# Nanobody mutants against a UPF0102 protein

The target was the UPF0102 protein SAMN06296427_10388 from Flavobacteriia.

Target sequence: MASHNDFGKEAEVFAAQYLVKNNYKILDKNYRFGKAEIDIIAIDESKNELVIVEVKSLFSDNLKNPEESVNKAKRKLLIKAADEYITSNSILLETRFDIISLVIQHSEWKINHIRNAFMAYE

Starting nanobody, numbered sequentially along the chain: DVQLVESGGGLVQAGGSLRLSCAASGFTSDLIQMYWGRQAPGKGREWVSGIYPYDGETAYASSVKGRFTISRDNAKNTLYLQMNNLKPEDTALYYCAKVLLLENSPDEYWVRYYWGQGTQVTVSS

All structures and binding effects were predicted by computation, and experiments might show otherwise.

(1) The starting design was the first reference, and received L101K and R112Q in CDR3. L101 had rested against target Y18 and K21, while R112 formed a salt bridge with target E108. Predicted binding was greatly reduced. The mutant could not be placed reliably on the target. Lysine may have been repelled by target K21, and glutamine lacked the charge for the salt bridge, but the two effects could not be separated.

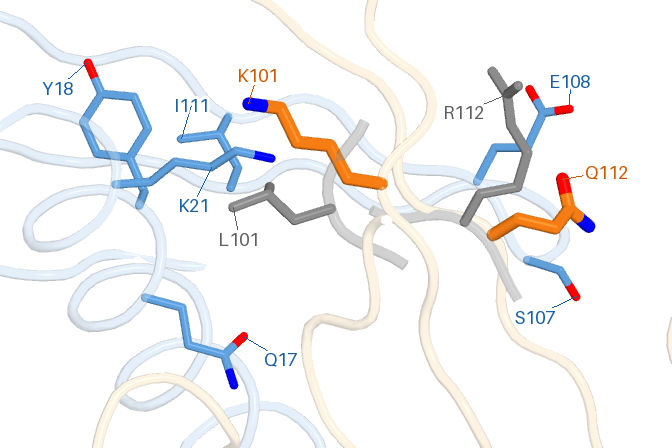
L101K and R112Q near target Y18, K21 and E108, with old side chains in gray, new ones in orange and target residues in blue. Here and below, any dashes link polar atoms that lie close in one sampled model; the discussion ignores those that don't recur across predictions.

(2) Y52A in CDR2 was paired with R112G. Y52 had lain against V13 on a target helix, and R112 against E108 on a target strand. This mutant was predicted to bind worse. Its position on the target was uncertain, plausibly because shortening both side chains withdrew support from separate parts of the interface.

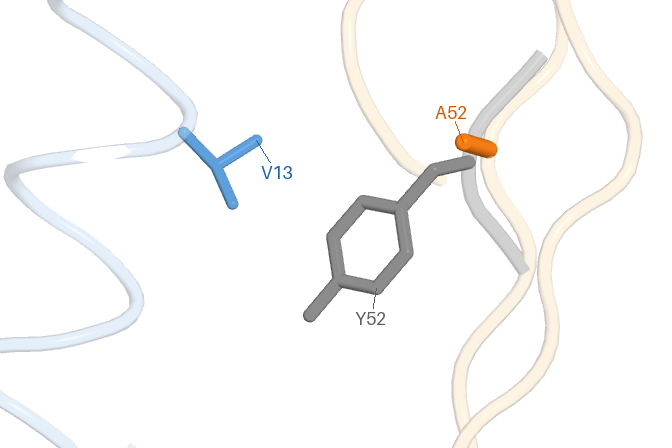
Y52A beside target V13, with the mutant laid onto the reference pose.

(3) Q33W in CDR1 accompanied W110N in CDR3. Q33 had only grazed target E10 and F14, whereas W110 covered target E108, W109 and K110. The pair was expected to reduce affinity. No dependable model of the complex emerged. Crowding at position 33 and lost packing at position 110 were both possible causes.

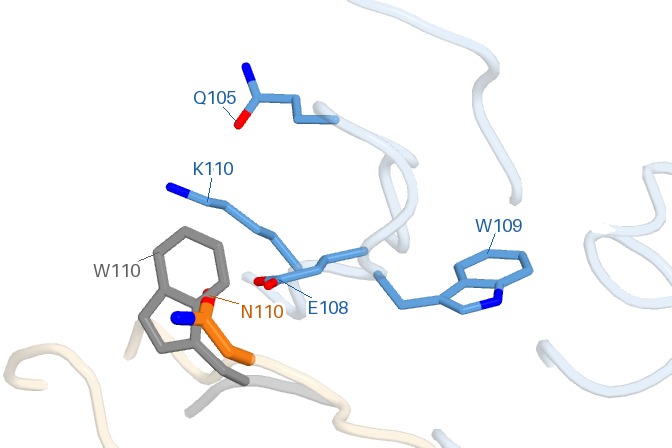
W110N near target E108, W109 and K110.

(4) L101D and W110Q replaced the leucine next to target Y18 and K21 and the tryptophan over target E108, W109 and K110. The edits were predicted to be severely damaging, and the binding geometry was left unresolved. Both mutants with a charge at position 101 had fared very poorly, suggesting that the ring of target Y18 preferred a nonpolar neighbor, although each also carried a second edit.

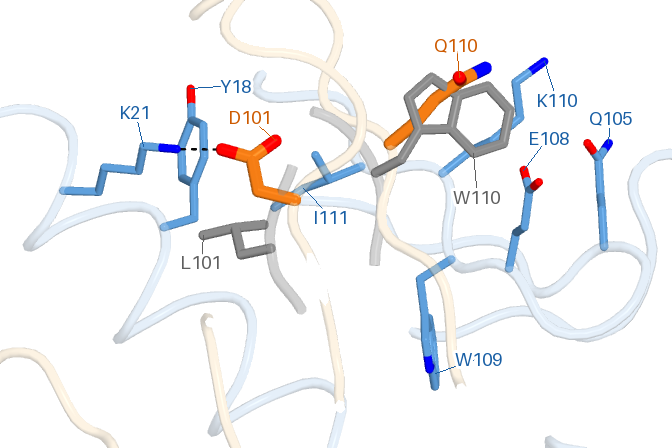
L101D and W110Q with target Y18, K21, E108, W109 and K110.

(5) V111I enlarged a CDR3 residue that sat among target F14, W109 and I111 and paired its backbone with that of target W109. The edit was predicted to be tolerated, with no clear gain, and valine was retained. Isoleucine preserved these interactions, and binder E108 came to touch target K110. The hydrophobic site apparently had room for another carbon but drew little benefit from it.

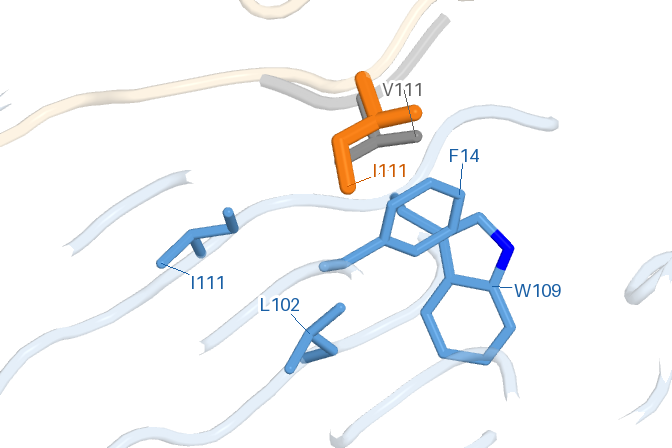
V111I among target F14, L102, W109 and I111.

(6) P53L changed a CDR2 residue with no persistent target contact, and W110T changed the tryptophan over target E108, W109 and K110. Predicted binding was improved, and this mutant became the reference. T110 lay against target E108 and K110 and hydrogen-bonded to the lysine, while L53 still had no steady partner. The nanobody shifted, gaining hydrogen bonds from Q33 to target Q17 and from Y54 to target K29, and losing the packing of R112 against target E108. Threonine suits an extended backbone and may have fitted the target strand well, but removing the proline could also have let CDR2 settle differently.

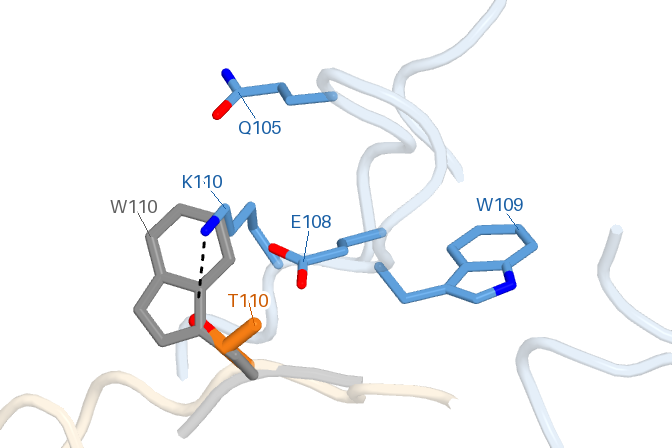
W110T beside target E108, W109 and K110.

(7) I32Q was combined with T110S. I32 in CDR1 had contacted target F14 and Q17, with a backbone hydrogen bond to the latter, and T110 had engaged target E108 and K110. The mutant was predicted to bind far worse. Its contacts could not be assigned with confidence. Glutamine was probably a poor partner for the ring of target F14, and serine, though it kept a hydroxyl, lacked the methyl group that threonine offered for packing.

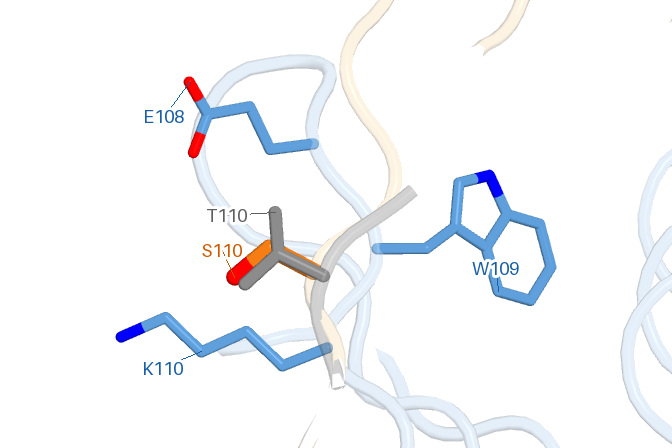
T110S near target E108, W109 and K110.

(8) Q33A and E108L came next. Q33 had hydrogen-bonded to target Q17, and the binder's own E108, in CDR3, had brushed target I111 and N112. The pair was expected to enhance affinity and was carried forward. A33 scarcely reached target Q17, while L108 settled against target N112. Binder R112 regained its packing with target E108, and Y113 gained a hydrogen bond to target W109. The bond from Q33 thus seemed dispensable, and either edit might have helped CDR3 seat more closely.

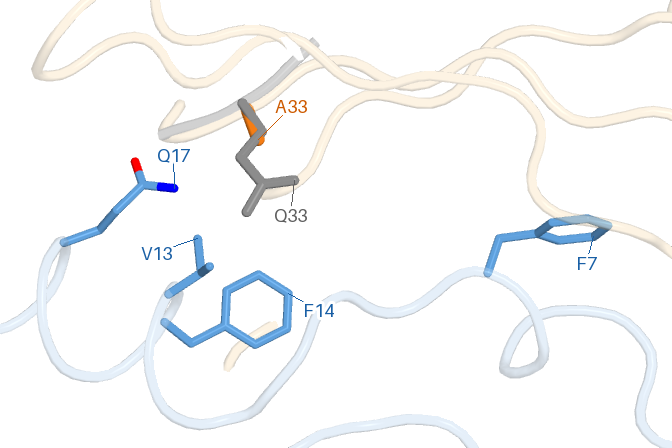
Q33A near target V13, F14 and Q17.

(9) I32P and Y109F altered CDR1 and CDR3. I32 had touched target F14 and bonded through its backbone to target Q17. Y109 had lain against target Y18, hydrogen-bonded to target N22 and paired its backbone with target I111. Predicted binding was sharply reduced, and no reliable arrangement of the complex was found. Proline removed a backbone NH and may have distorted CDR1, while phenylalanine lacked the hydroxyl that probably reached target N22.

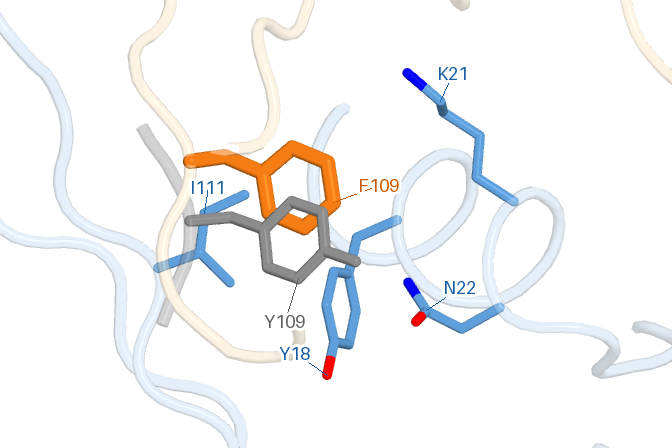
Y109F with target Y18, N22 and I111.

(10) D30G removed a CDR1 side chain that by now only skimmed target K21, and L108E replaced the leucine resting on target N112. The combination was predicted to be damaging. G30 made no lasting contact, the restored glutamate hardly touched the target, and binder S29 lost a backbone hydrogen bond to target K21. A more flexible CDR1, poorer packing at position 108, or both could have been responsible.

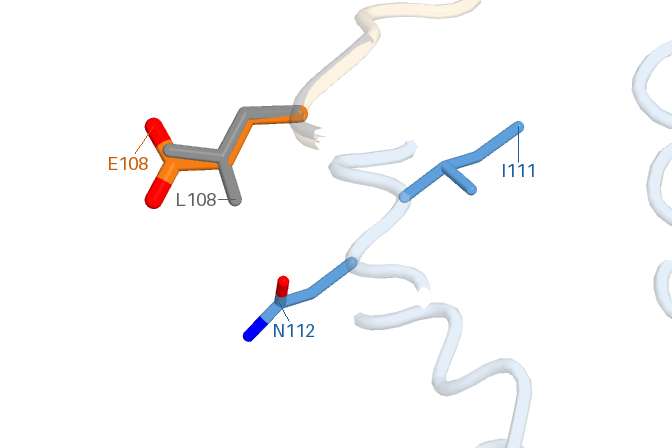
L108E beside target I111 and N112.

(11) D107Q and L108H changed adjacent CDR3 residues. D107 had formed a salt bridge with target R115 and met target H113 through both packing and backbone pairing, while L108 touched target N112. The mutant was predicted to bind worse. Q107 kept only the backbone bond, H108 retained its packing and added a hydrogen bond to target N112, and Y54 lost its bond to target K29. Loss of the charge pair probably outweighed the new hydrogen bond.

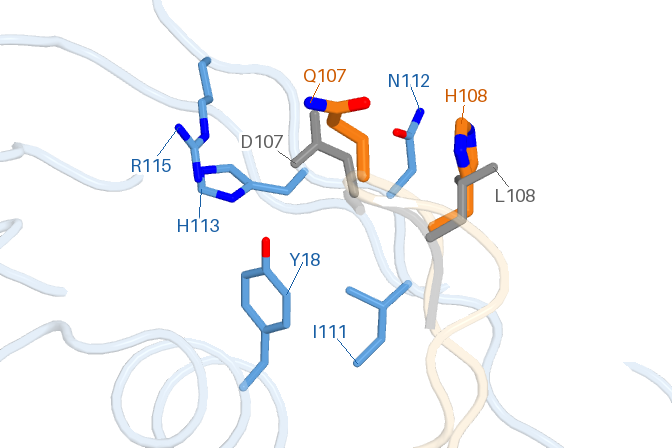
D107Q and L108H with target N112, H113 and R115.

(12) D55L alone replaced a CDR2 aspartate that had no regular contact with the target. It was predicted to be advantageous, and the mutant became the reference. L55 lay against target A16 and Q17, and the backbones of both L55 and Y54 hydrogen-bonded to target Q17. Y54 also gave up its bond to target K29 and gained contact with target K21, which L101 no longer touched. Leucine probably covered a patch of helix that a short, charged side chain could not use, drawing the loop closer.

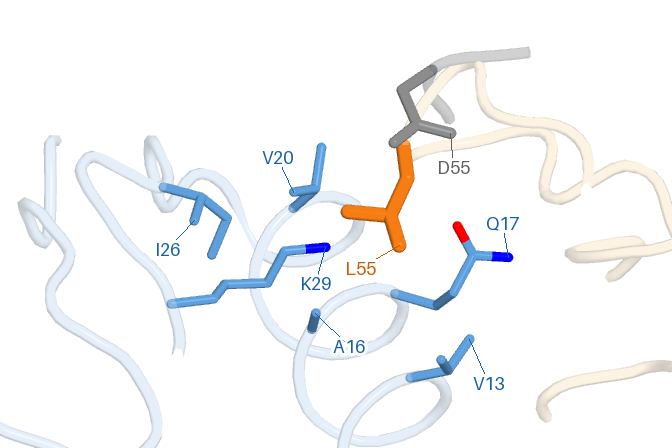
D55L near target A16, Q17, V20 and K29.

(13) Y54F was joined with V111Y. Y54 had lain along target Q17, V20 and K21, and V111 among target F14, W109 and I111. These edits were expected to reduce affinity greatly. F54 preserved the tyrosine's contacts, and Y111 added others with target L102 and the backbone of target F14. Although framework W115 gained contact with target M1, binder I32 and V99 both lost their packing against target F14, as did T110 against target K110. The bulky ring at position 111 was the likelier cause, since it appeared to displace its neighbors.

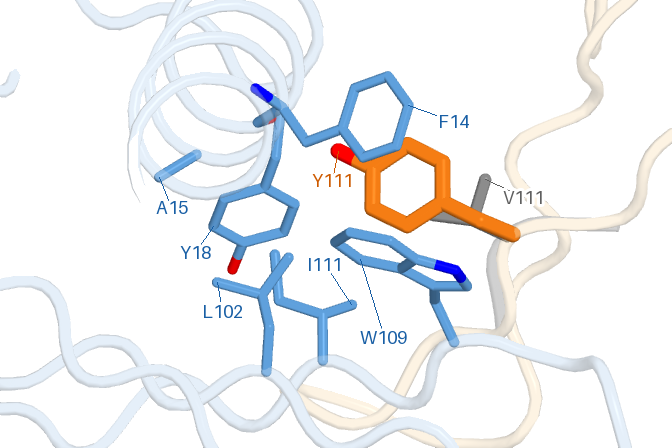
V111Y among target F14, L102, W109 and I111.

(14) L53I and L108Q replaced one leucine that grazed target Q17 and another that rested on target N112. Predicted binding was essentially unchanged, and the reference was kept. I53 made a backbone hydrogen bond to target Q17, while Q108 only brushed target I111 and N112. Either a gain offset a loss, or neither position depended much on leucine.

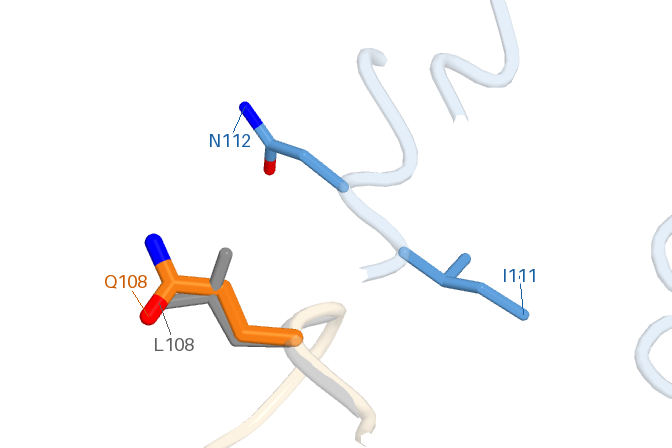
L108Q beside target I111 and N112.

(15) Y35F and Y109M replaced two tyrosines. Y35 in CDR1 had lightly touched target E10 and F14, whereas Y109 engaged target Y18, N22 and I111. The mutant was predicted to bind much worse. F35 remained marginal. M109 kept the packing and backbone pairing but not the hydrogen bond to target N22, and D107 lost its packing against target H113. As with Y109F, the missing hydroxyl was a plausible cause, though neither mutant isolated it.

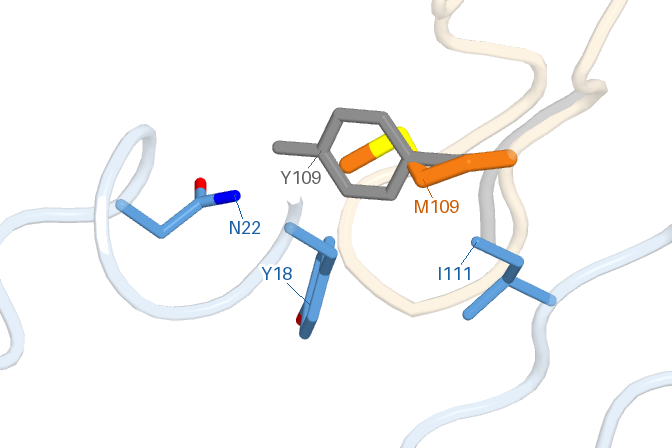
Y109M with target Y18, N22 and I111.

(16) Y35I and Y109D changed the same tyrosines, the first at the fringe of target E10 and F14 and the second against target Y18, N22 and I111. The pair was predicted to be highly damaging. I35 had no steady contact, and D109 retained only the backbone pairing. L101 regained target K21, but D107 lost its hold on target H113 and R115. Removing the aromatic ring at position 109 probably unsettled the adjoining stretch of CDR3.

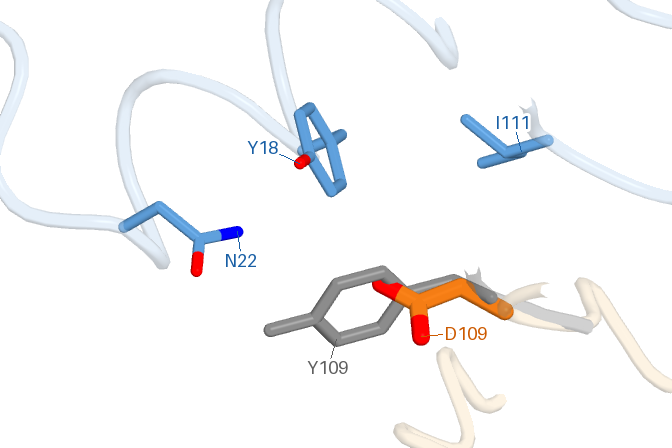
Y109D with target Y18, N22 and I111.

The best design was mutant 12, which carried Q33A, P53L, D55L, E108L and W110T. It was predicted to bind far better than the start, and its interface was modelled with confidence.

Final sequence: DVQLVESGGGLVQAGGSLRLSCAASGFTSDLIAMYWGRQAPGKGREWVSGIYLYLGETAYASSVKGRFTISRDNAKNTLYLQMNNLKPEDTALYYCAKVLLLENSPDLYTVRYYWGQGTQVTVSS

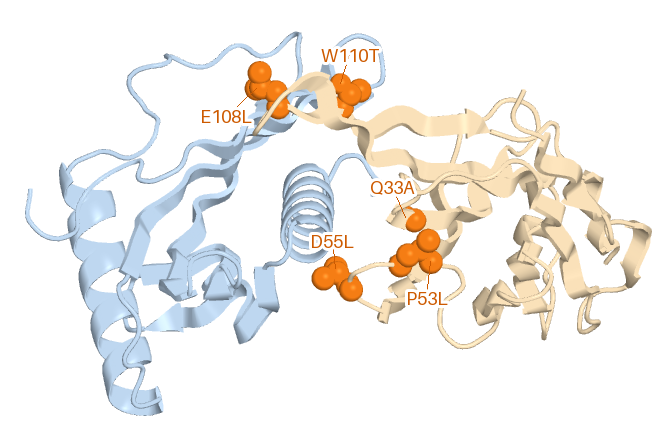
The whole final complex, with the target in pale blue, the binder in pale orange and side chains that differ from the start as orange spheres.

The predictions favored a binder that paired its CDR3 backbone with the target strand at W109, I111 and H113 while covering the neighboring helix. Along the strand, they favored an acidic residue at binder position 107 for target R115, tyrosine at 109 for target Y18 and N22, and valine or isoleucine at 111 for the hydrophobic site around target F14. Threonine at 110 and arginine at 112 complemented target K110 and E108. On the helix, nonpolar side chains at binder positions 32, 55 and 101 covered target F14, A16 and Y18, respectively, and leucine at 55 gave the only predicted gain traceable to a single edit.

Binder positions 53 and 108 appeared to allow some variation, and alanine sufficed at 33. Mostly on the evidence of paired edits, the predictions disfavored a charge at 101, glutamine or proline at 32, a large ring at 111, replacement of the tyrosine at 109, and removal of the charges at 107 and 112.